Mutating a nanobody against Selenomonas FliT

The target was the flagellar protein FliT from Selenomonas, or possibly one domain of it: MSAELTKAKANWQLYYTLTQEMLKFIDRDDVDEFLELEQQRSELVERMKALPETEDYRKTAECQELVQKIKPLDMQVVYKAKAWLNRSRQQNATVHAYDIQGVNKLGNIFNKKY

The starting binder was a 125-residue nanobody: QVQLVESGGGSVQAGGSLRLSCVASGDISSIKPVGWFRQAPGKEREGVAALFIETGLPYYADSVKGRFTVSLDNAKNTVYLQMNSLKPEDTALYYCAAADGPFFSLRRWDRVDYWGQGTQVTVSA

Folding the sequences together gives this model.
Amino acid sequence: MSAELTKAKANWQLYYTLTQEMLKFIDRDDVDEFLELEQQRSELVERMKALPETEDYRKTAECQELVQKIKPLDMQVVYKAKAWLNRSRQQNATVHAYDIQGVNKLGNIFNKKY
Amino acid sequence: QVQLVESGGGSVQAGGSLRLSCVASGDISSIKPVGWFRQAPGKEREGVAALFIETGLPYYADSVKGRFTVSLDNAKNTVYLQMNSLKPEDTALYYCAAADGPFFSLRRWDRVDYWGQGTQVTVSA
């Protein structure tokens, strides 16, 4: 595996890891950490979009299996963030890092062709 | 065992620059995040900057964004902190930090598994 393809694989795996950590923190109502992780995940997505090998790795069976694990986690992040927003909206809490389009993060990666 | 050894601390006037180095050795194959924390006298230890080793993705405390850059030289097992536009508020003992777990927060230090001995940075007005 080339160094660039190895980097692409590592980026996809980090996306999965960050999404798992985001769920742990939102489950504990640790909003500050959740928002920091969302910022980091957003930065990761930009790096993934800038690396042509991101798409090459996405086509592998290994990555397709990983994406199937990521999708339900992204959906859970959106669901739980909406529940948190509903509980806290009277406090005028801002969820700027919260993207209700959690699936859009994956869509941004998949829809952006090289 | 993981050993982290810092260097590069010193005294500088406000607006100046310093570059910190941290050499990692020992059983480092499981290390995932690596970075820098600092502690000013009478204050809690706080995260400054870190990166994920496999991806090179950096992350920063808000107070240092745009001024500090964390980077990694894998061949030398060395993580750097380039500190520009230094302010007196940056005066602190700077610690190299690493973890076996997948992530540590810059807002909390309890997920850090390995610490260096610290290197002093002093910024005079």

The site was mostly helical. The binder's CDR2 loop lay around FliT's L14, L44 and R47, while CDR3 reached L37 and an acidic stretch including D30, D32 and E33. Numbering is sequential along each chain, not an antibody scheme.

Every structure, and every verdict on binding, was computed rather than measured. Each candidate added mutations to the template, the best design up to that point, and was compared with it.

Candidate 1. Y59Q/R111S changed the binder's Y59, which rested on FliT's Q40, and R111, which formed a salt bridge with E21 near the like-charged R28. The predicted effect on binding was neutral, so the template stayed. Q59 hydrogen-bonded to Q40, while S111 made no steady contact. Gains and losses may have cancelled.

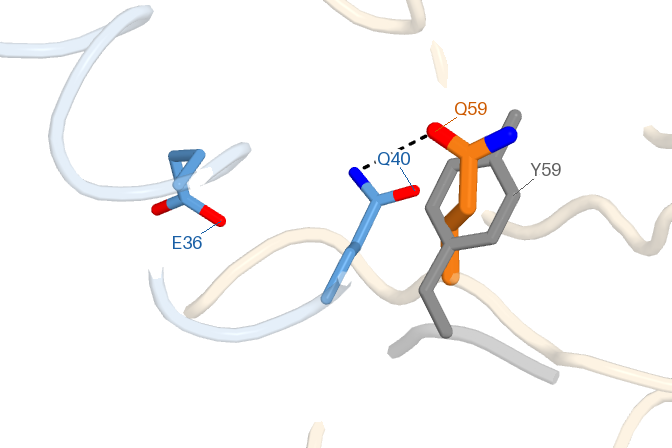
Y59Q beside FliT's E36 and Q40, with the old side chain gray, the new one orange and target residues blue. Dashes in these pictures mark polar contacts in a single prediction; a bond that most other predictions lack is treated as absent in the text.

Candidate 2. T55Q/Y59S replaced Y59 on FliT's Q40 and T55, which sat against A10, N11 and L14 with a backbone hydrogen bond to K7. The variant's predicted binding trailed the template's by far. No reliable pose emerged. Glutamine may have been too long for threonine's place, though serine could share the blame.

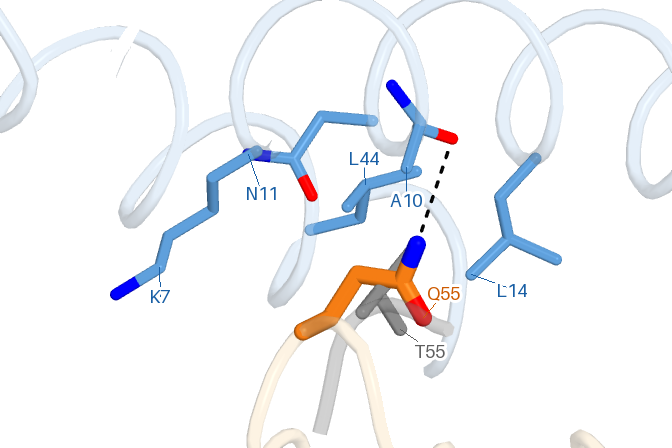
T55Q with FliT's K7, A10, N11, L14 and L44.

Candidate 3. Y59N/L106N altered the tyrosine on FliT's Q40 and a leucine that only grazed E36. Were the binder to take on both, the predicted result would be a loss of binding. The asparagines made the same contacts as their predecessors, but T55 lost its backbone bond to K7. Neither mutation could be singled out.

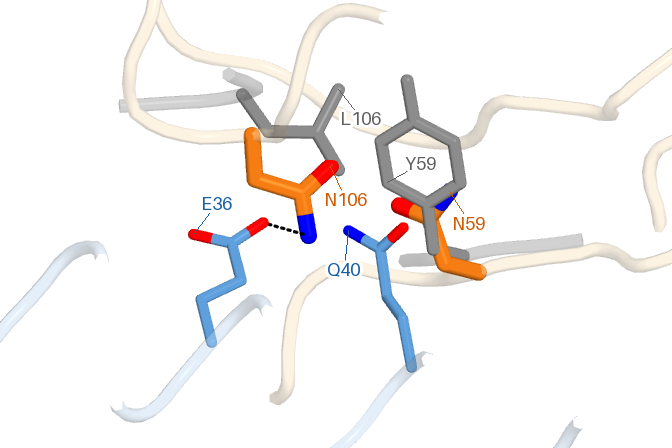
Y59N/L106N near FliT's E36 and Q40.

Candidate 4. L57R swapped a leucine nestled among FliT's L14, E43, L44 and R47. If it were made, binding would be expected to suffer badly. The binder could not be placed with confidence. Arginine probably fitted poorly between the target's leucines, and it would bring positive charge close to R47.

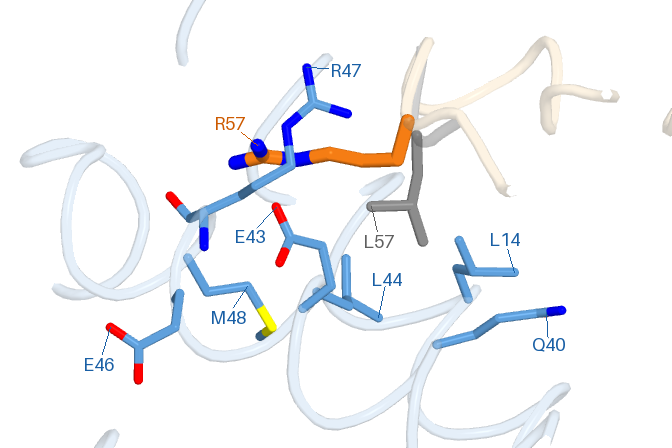
L57R, laid onto the earlier design's pose, among FliT's L14, Q40, E43, L44, E46, R47 and M48.

Candidate 5. T55E/P102Y changed the threonine beside FliT's A10, N11 and L14 and the proline resting on T17. The prediction marked the pair as strongly affinity-reducing, with no trustworthy pose. Both replacements were larger, and losing proline may also have loosened CDR3, so either could have been responsible.

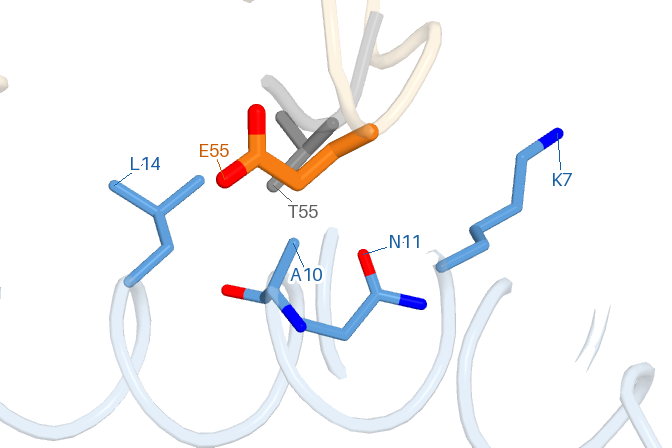
T55E with FliT's K7, A10, N11 and L14.

Candidate 6. Y59Q/R108Y changed the tyrosine on FliT's Q40 and an arginine that paired with D30 but lay near R28. The predicted effect was favorable, and this became the template. Q59 hydrogen-bonded to Q40, while Y108 lay against F25 and hydrogen-bonded to D30. The binder's F103 also gained contact with L18 and E21. Tyrosine plausibly offered an aromatic partner for F25 while removing repulsion from R28, though it was not tested alone.

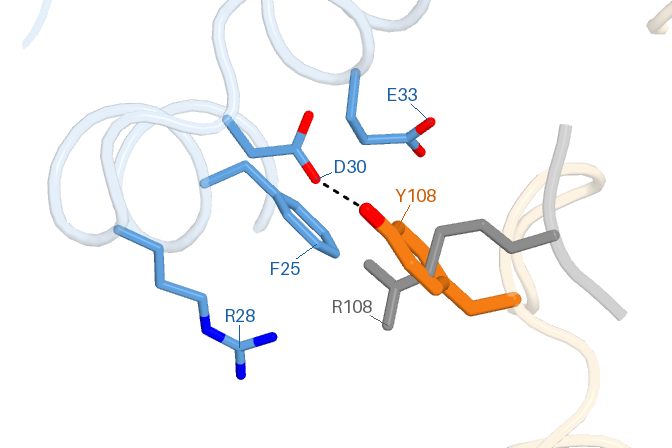
R108Y among FliT's F25, R28, D30 and E33.

Candidate 7. F103K/R107N replaced a phenylalanine touching FliT's L18, E21 and L37 and an arginine that now formed a salt bridge with E33. Modelled binding fell far short of the template's, and the pose was uncertain. Giving up both a hydrophobic contact and a charge pair was probably too costly.

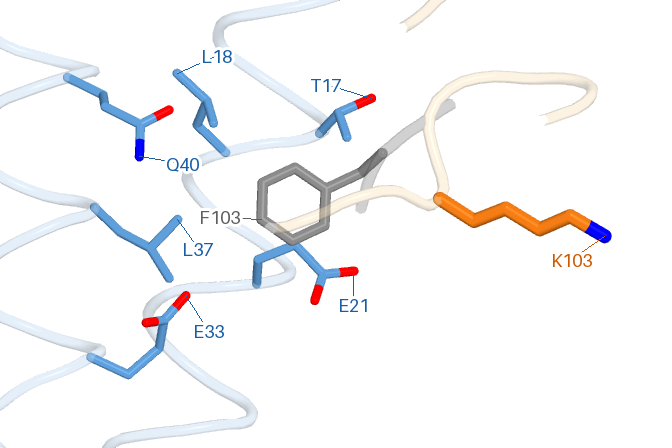
F103K, laid onto the earlier design's pose, with FliT's T17, L18, E21, E33, L37 and Q40.

Candidate 8. L57Y put a ring in place of the leucine surrounded by FliT's L14, Q40, E43, L44 and R47. Were the binder to adopt it, a large loss of binding would be expected. No dependable pose was found. Since arginine had also fared badly here, the pocket seemed to favor a compact, nonpolar side chain.

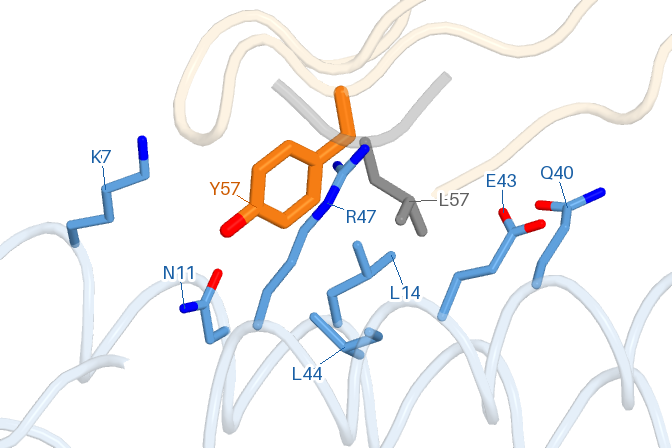
L57Y with FliT's K7, N11, L14, Q40, E43, L44 and R47.

Candidate 9. R107N, on its own, replaced the arginine that lay against FliT's E33 and paired with its charge. If this mutation were made, the model suggested, binding would be severely compromised. N107 still hydrogen-bonded to E33, but a short, neutral amide was apparently a poor substitute for arginine's reach and charge.

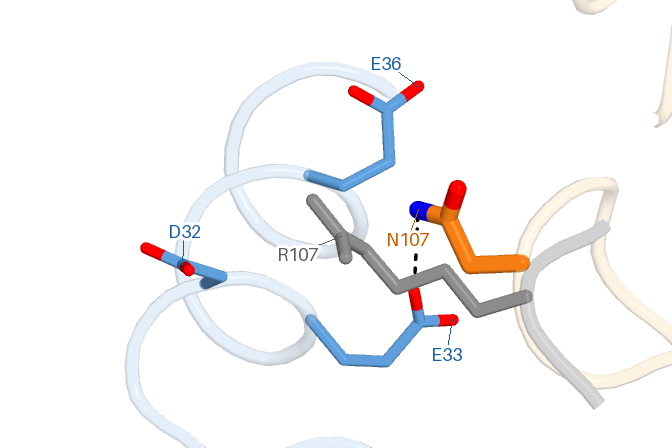
R107N facing FliT's D32, E33 and E36.

Candidate 10. R107K/R111L changed the arginines that formed salt bridges with FliT's E33 and E21, respectively. The computed verdict was sharply affinity-reducing, and no convincing pose appeared. Lysine kept the charge but lacked arginine's broad hydrogen-bonding head, while leucine could not pair with E21. Their separate costs remained unknown.

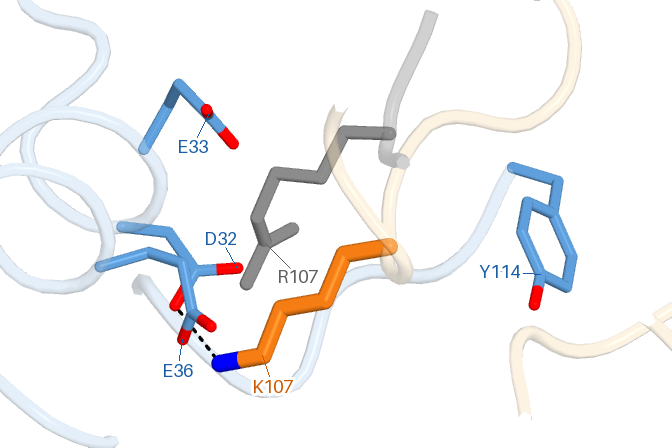
R107K with FliT's D32, E33, E36 and Y114.

Candidate 11. P102I/Y108R replaced the proline on FliT's T17 and the tyrosine that met F25 and D30. The predicted effect was very unfavorable. Without a reliable pose, one could only infer that losing proline's rigidity, tyrosine's aromatic contact or both had unsettled CDR3.

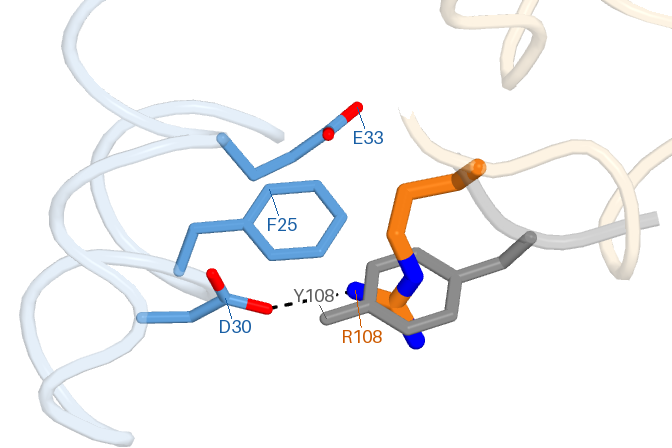
Y108R near FliT's F25, D30 and E33.

Candidate 12. S29D/Q59Y changed a CDR1 serine with no steady target contact and the glutamine hydrogen-bonded to FliT's Q40. Predicted binding surpassed the template's, and both mutations were carried forward. D29 likewise made no lasting contact, and the restored Y59 rested on Q40 without the hydrogen bond. The contacts did not explain the gain.

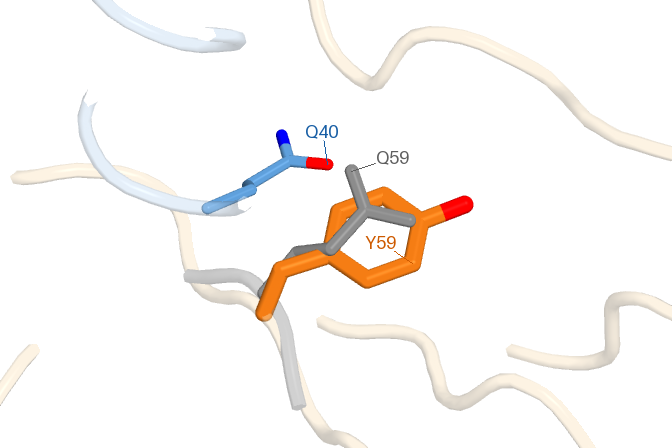
Q59Y beside FliT's Q40.

Candidate 13. T55V/Y108R altered the threonine against FliT's A10, N11 and L14 and the tyrosine on F25 and D30. Were both introduced, the expected result would be much weaker binding. V55 kept those neighbors and added a backbone bond to R47, but the binder's L57 lost L14. R108 formed salt bridges with D30 and E33 but left F25. The new charge pairs apparently could not make up for the lost packing.

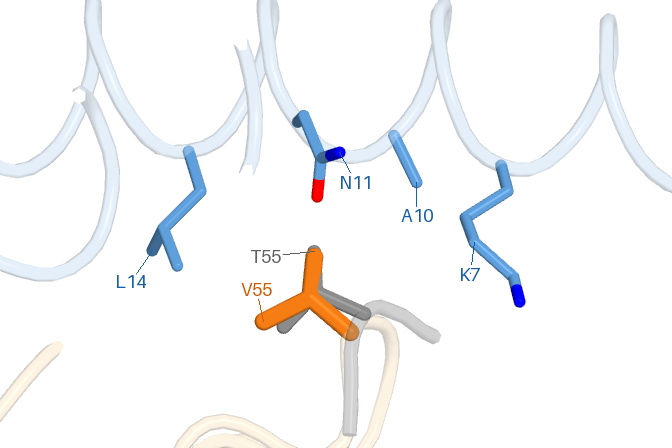
T55V with FliT's K7, A10, N11 and L14.

Candidate 14. T55N/Y59N put asparagines in place of the threonine on FliT's A10, N11 and L14 and the tyrosine on Q40. If these were made, binding would probably be compromised, according to the model. N59 still touched Q40, while N55 traded threonine's packing for a hydrogen bond to N11. That may have been a poor exchange, though the mutations were not separated.

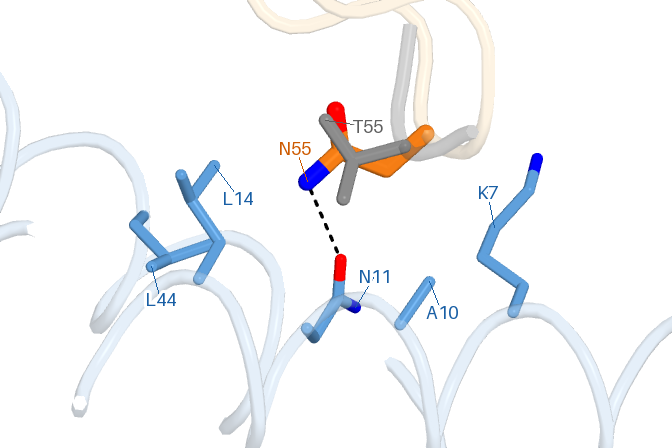
T55N among FliT's K7, A10, N11, L14 and L44.

Candidate 15. T55V alone exchanged a hydroxyl for a methyl group beside FliT's A10, N11 and L14. It was predicted to be affinity-reducing. Valine touched the same residues, yet the binder's L57 again lost L14, suggesting that even a similar-sized replacement disturbed the loop's fit. The drop was milder than in candidate 13, hinting that Y108R had carried its own cost.

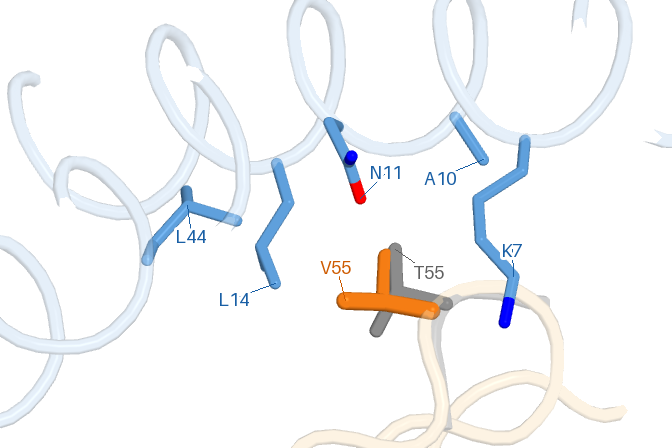
T55V beside FliT's K7, A10, N11, L14 and L44.

Candidate 16. T55I placed a larger branched side chain where threonine met FliT's A10, N11 and L14. The computed effect was highly unfavorable. I55 gained a backbone bond to R47 but kept only A10 of the old neighbors, and the binder's L57 lost L14. Extra bulk probably worsened the misfit seen with valine.

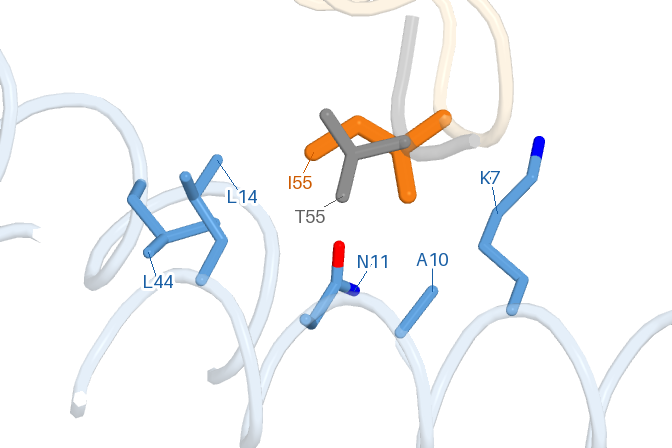
T55I with FliT's K7, A10, N11, L14 and L44.

Candidate 17. F52Y added a hydroxyl to the ring resting on FliT's L14. The variant's modelled binding exceeded the template's, so it took over that role. Y52 held on to L14 and hydrogen-bonded to Q40, while the binder's F103 shifted from L18 toward F25 and R107 gained D32. The likely benefit was a polar bond added without sacrificing the ring's packing.

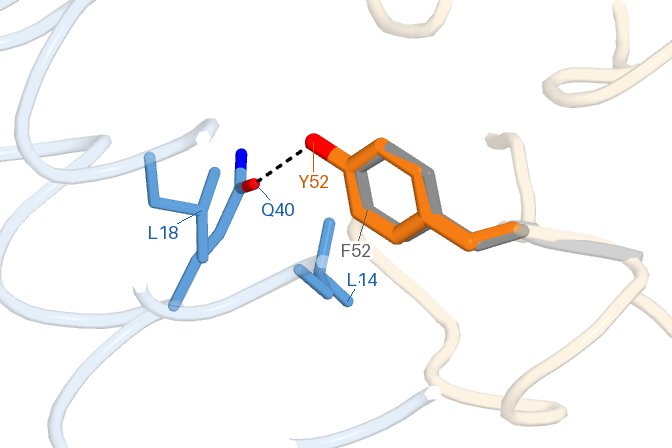
F52Y with FliT's L14, L18 and Q40.

Candidate 18. R107N/Y108R replaced the arginine against FliT's D32 and E33 and the tyrosine on F25 and D30. Were the binder to take on this pair, binding would be predicted to weaken, so the template stayed. N107 merely brushed E36. R108 paired with D30 and touched E33, but left F25 and sat near R28. Moving the positive charge along the loop seemed not to replace what was lost.

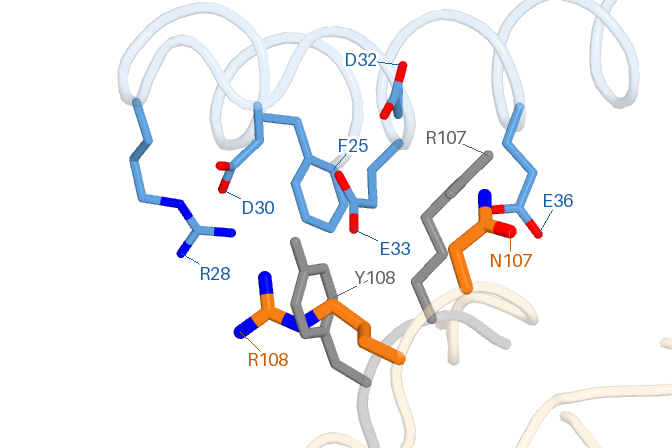
R107N/Y108R facing FliT's F25, R28, D30, D32, E33 and E36.

The best design was candidate 17, which differed from the start by S29D/F52Y/R108Y. It had a confidently modelled interface and far better predicted binding than the starting nanobody.

Its sequence was: QVQLVESGGGSVQAGGSLRLSCVASGDIDSIKPVGWFRQAPGKEREGVAALYIETGLPYYADSVKGRFTVSLDNAKNTVYLQMNSLKPEDTALYYCAAADGPFFSLRYWDRVDYWGQGTQVTVSA

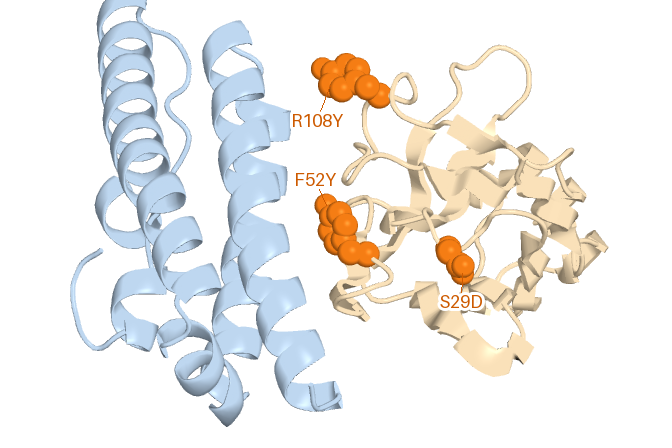
The final complex, with FliT pale blue, the binder pale orange and side chains that differ from the start as orange spheres.

So what did FliT want? In CDR2, the predictions favored a close fit around the target's L14: threonine at binder position 55, a compact leucine at 57, and a tyrosine at 52 that could also bond to Q40. Y59 rested on Q40 too, though it was never changed alone.

In CDR3, they favored arginine at 107 to pair with the target's E33, and tyrosine at 108 to serve both F25 and D30. The rigid P102 on T17, the aromatic F103 on F25 and L37, and the positive R111 at E21 completed this side, with less certainty because each was only mutated alongside another residue. D29 stayed without a clear role.

The predictions argued against extra bulk at 55 or 57, replacing T55 even with valine, a short neutral residue at 107, and returning arginine to 108 near the target's R28. They tended to reward new polar bonds only when the surrounding packing survived.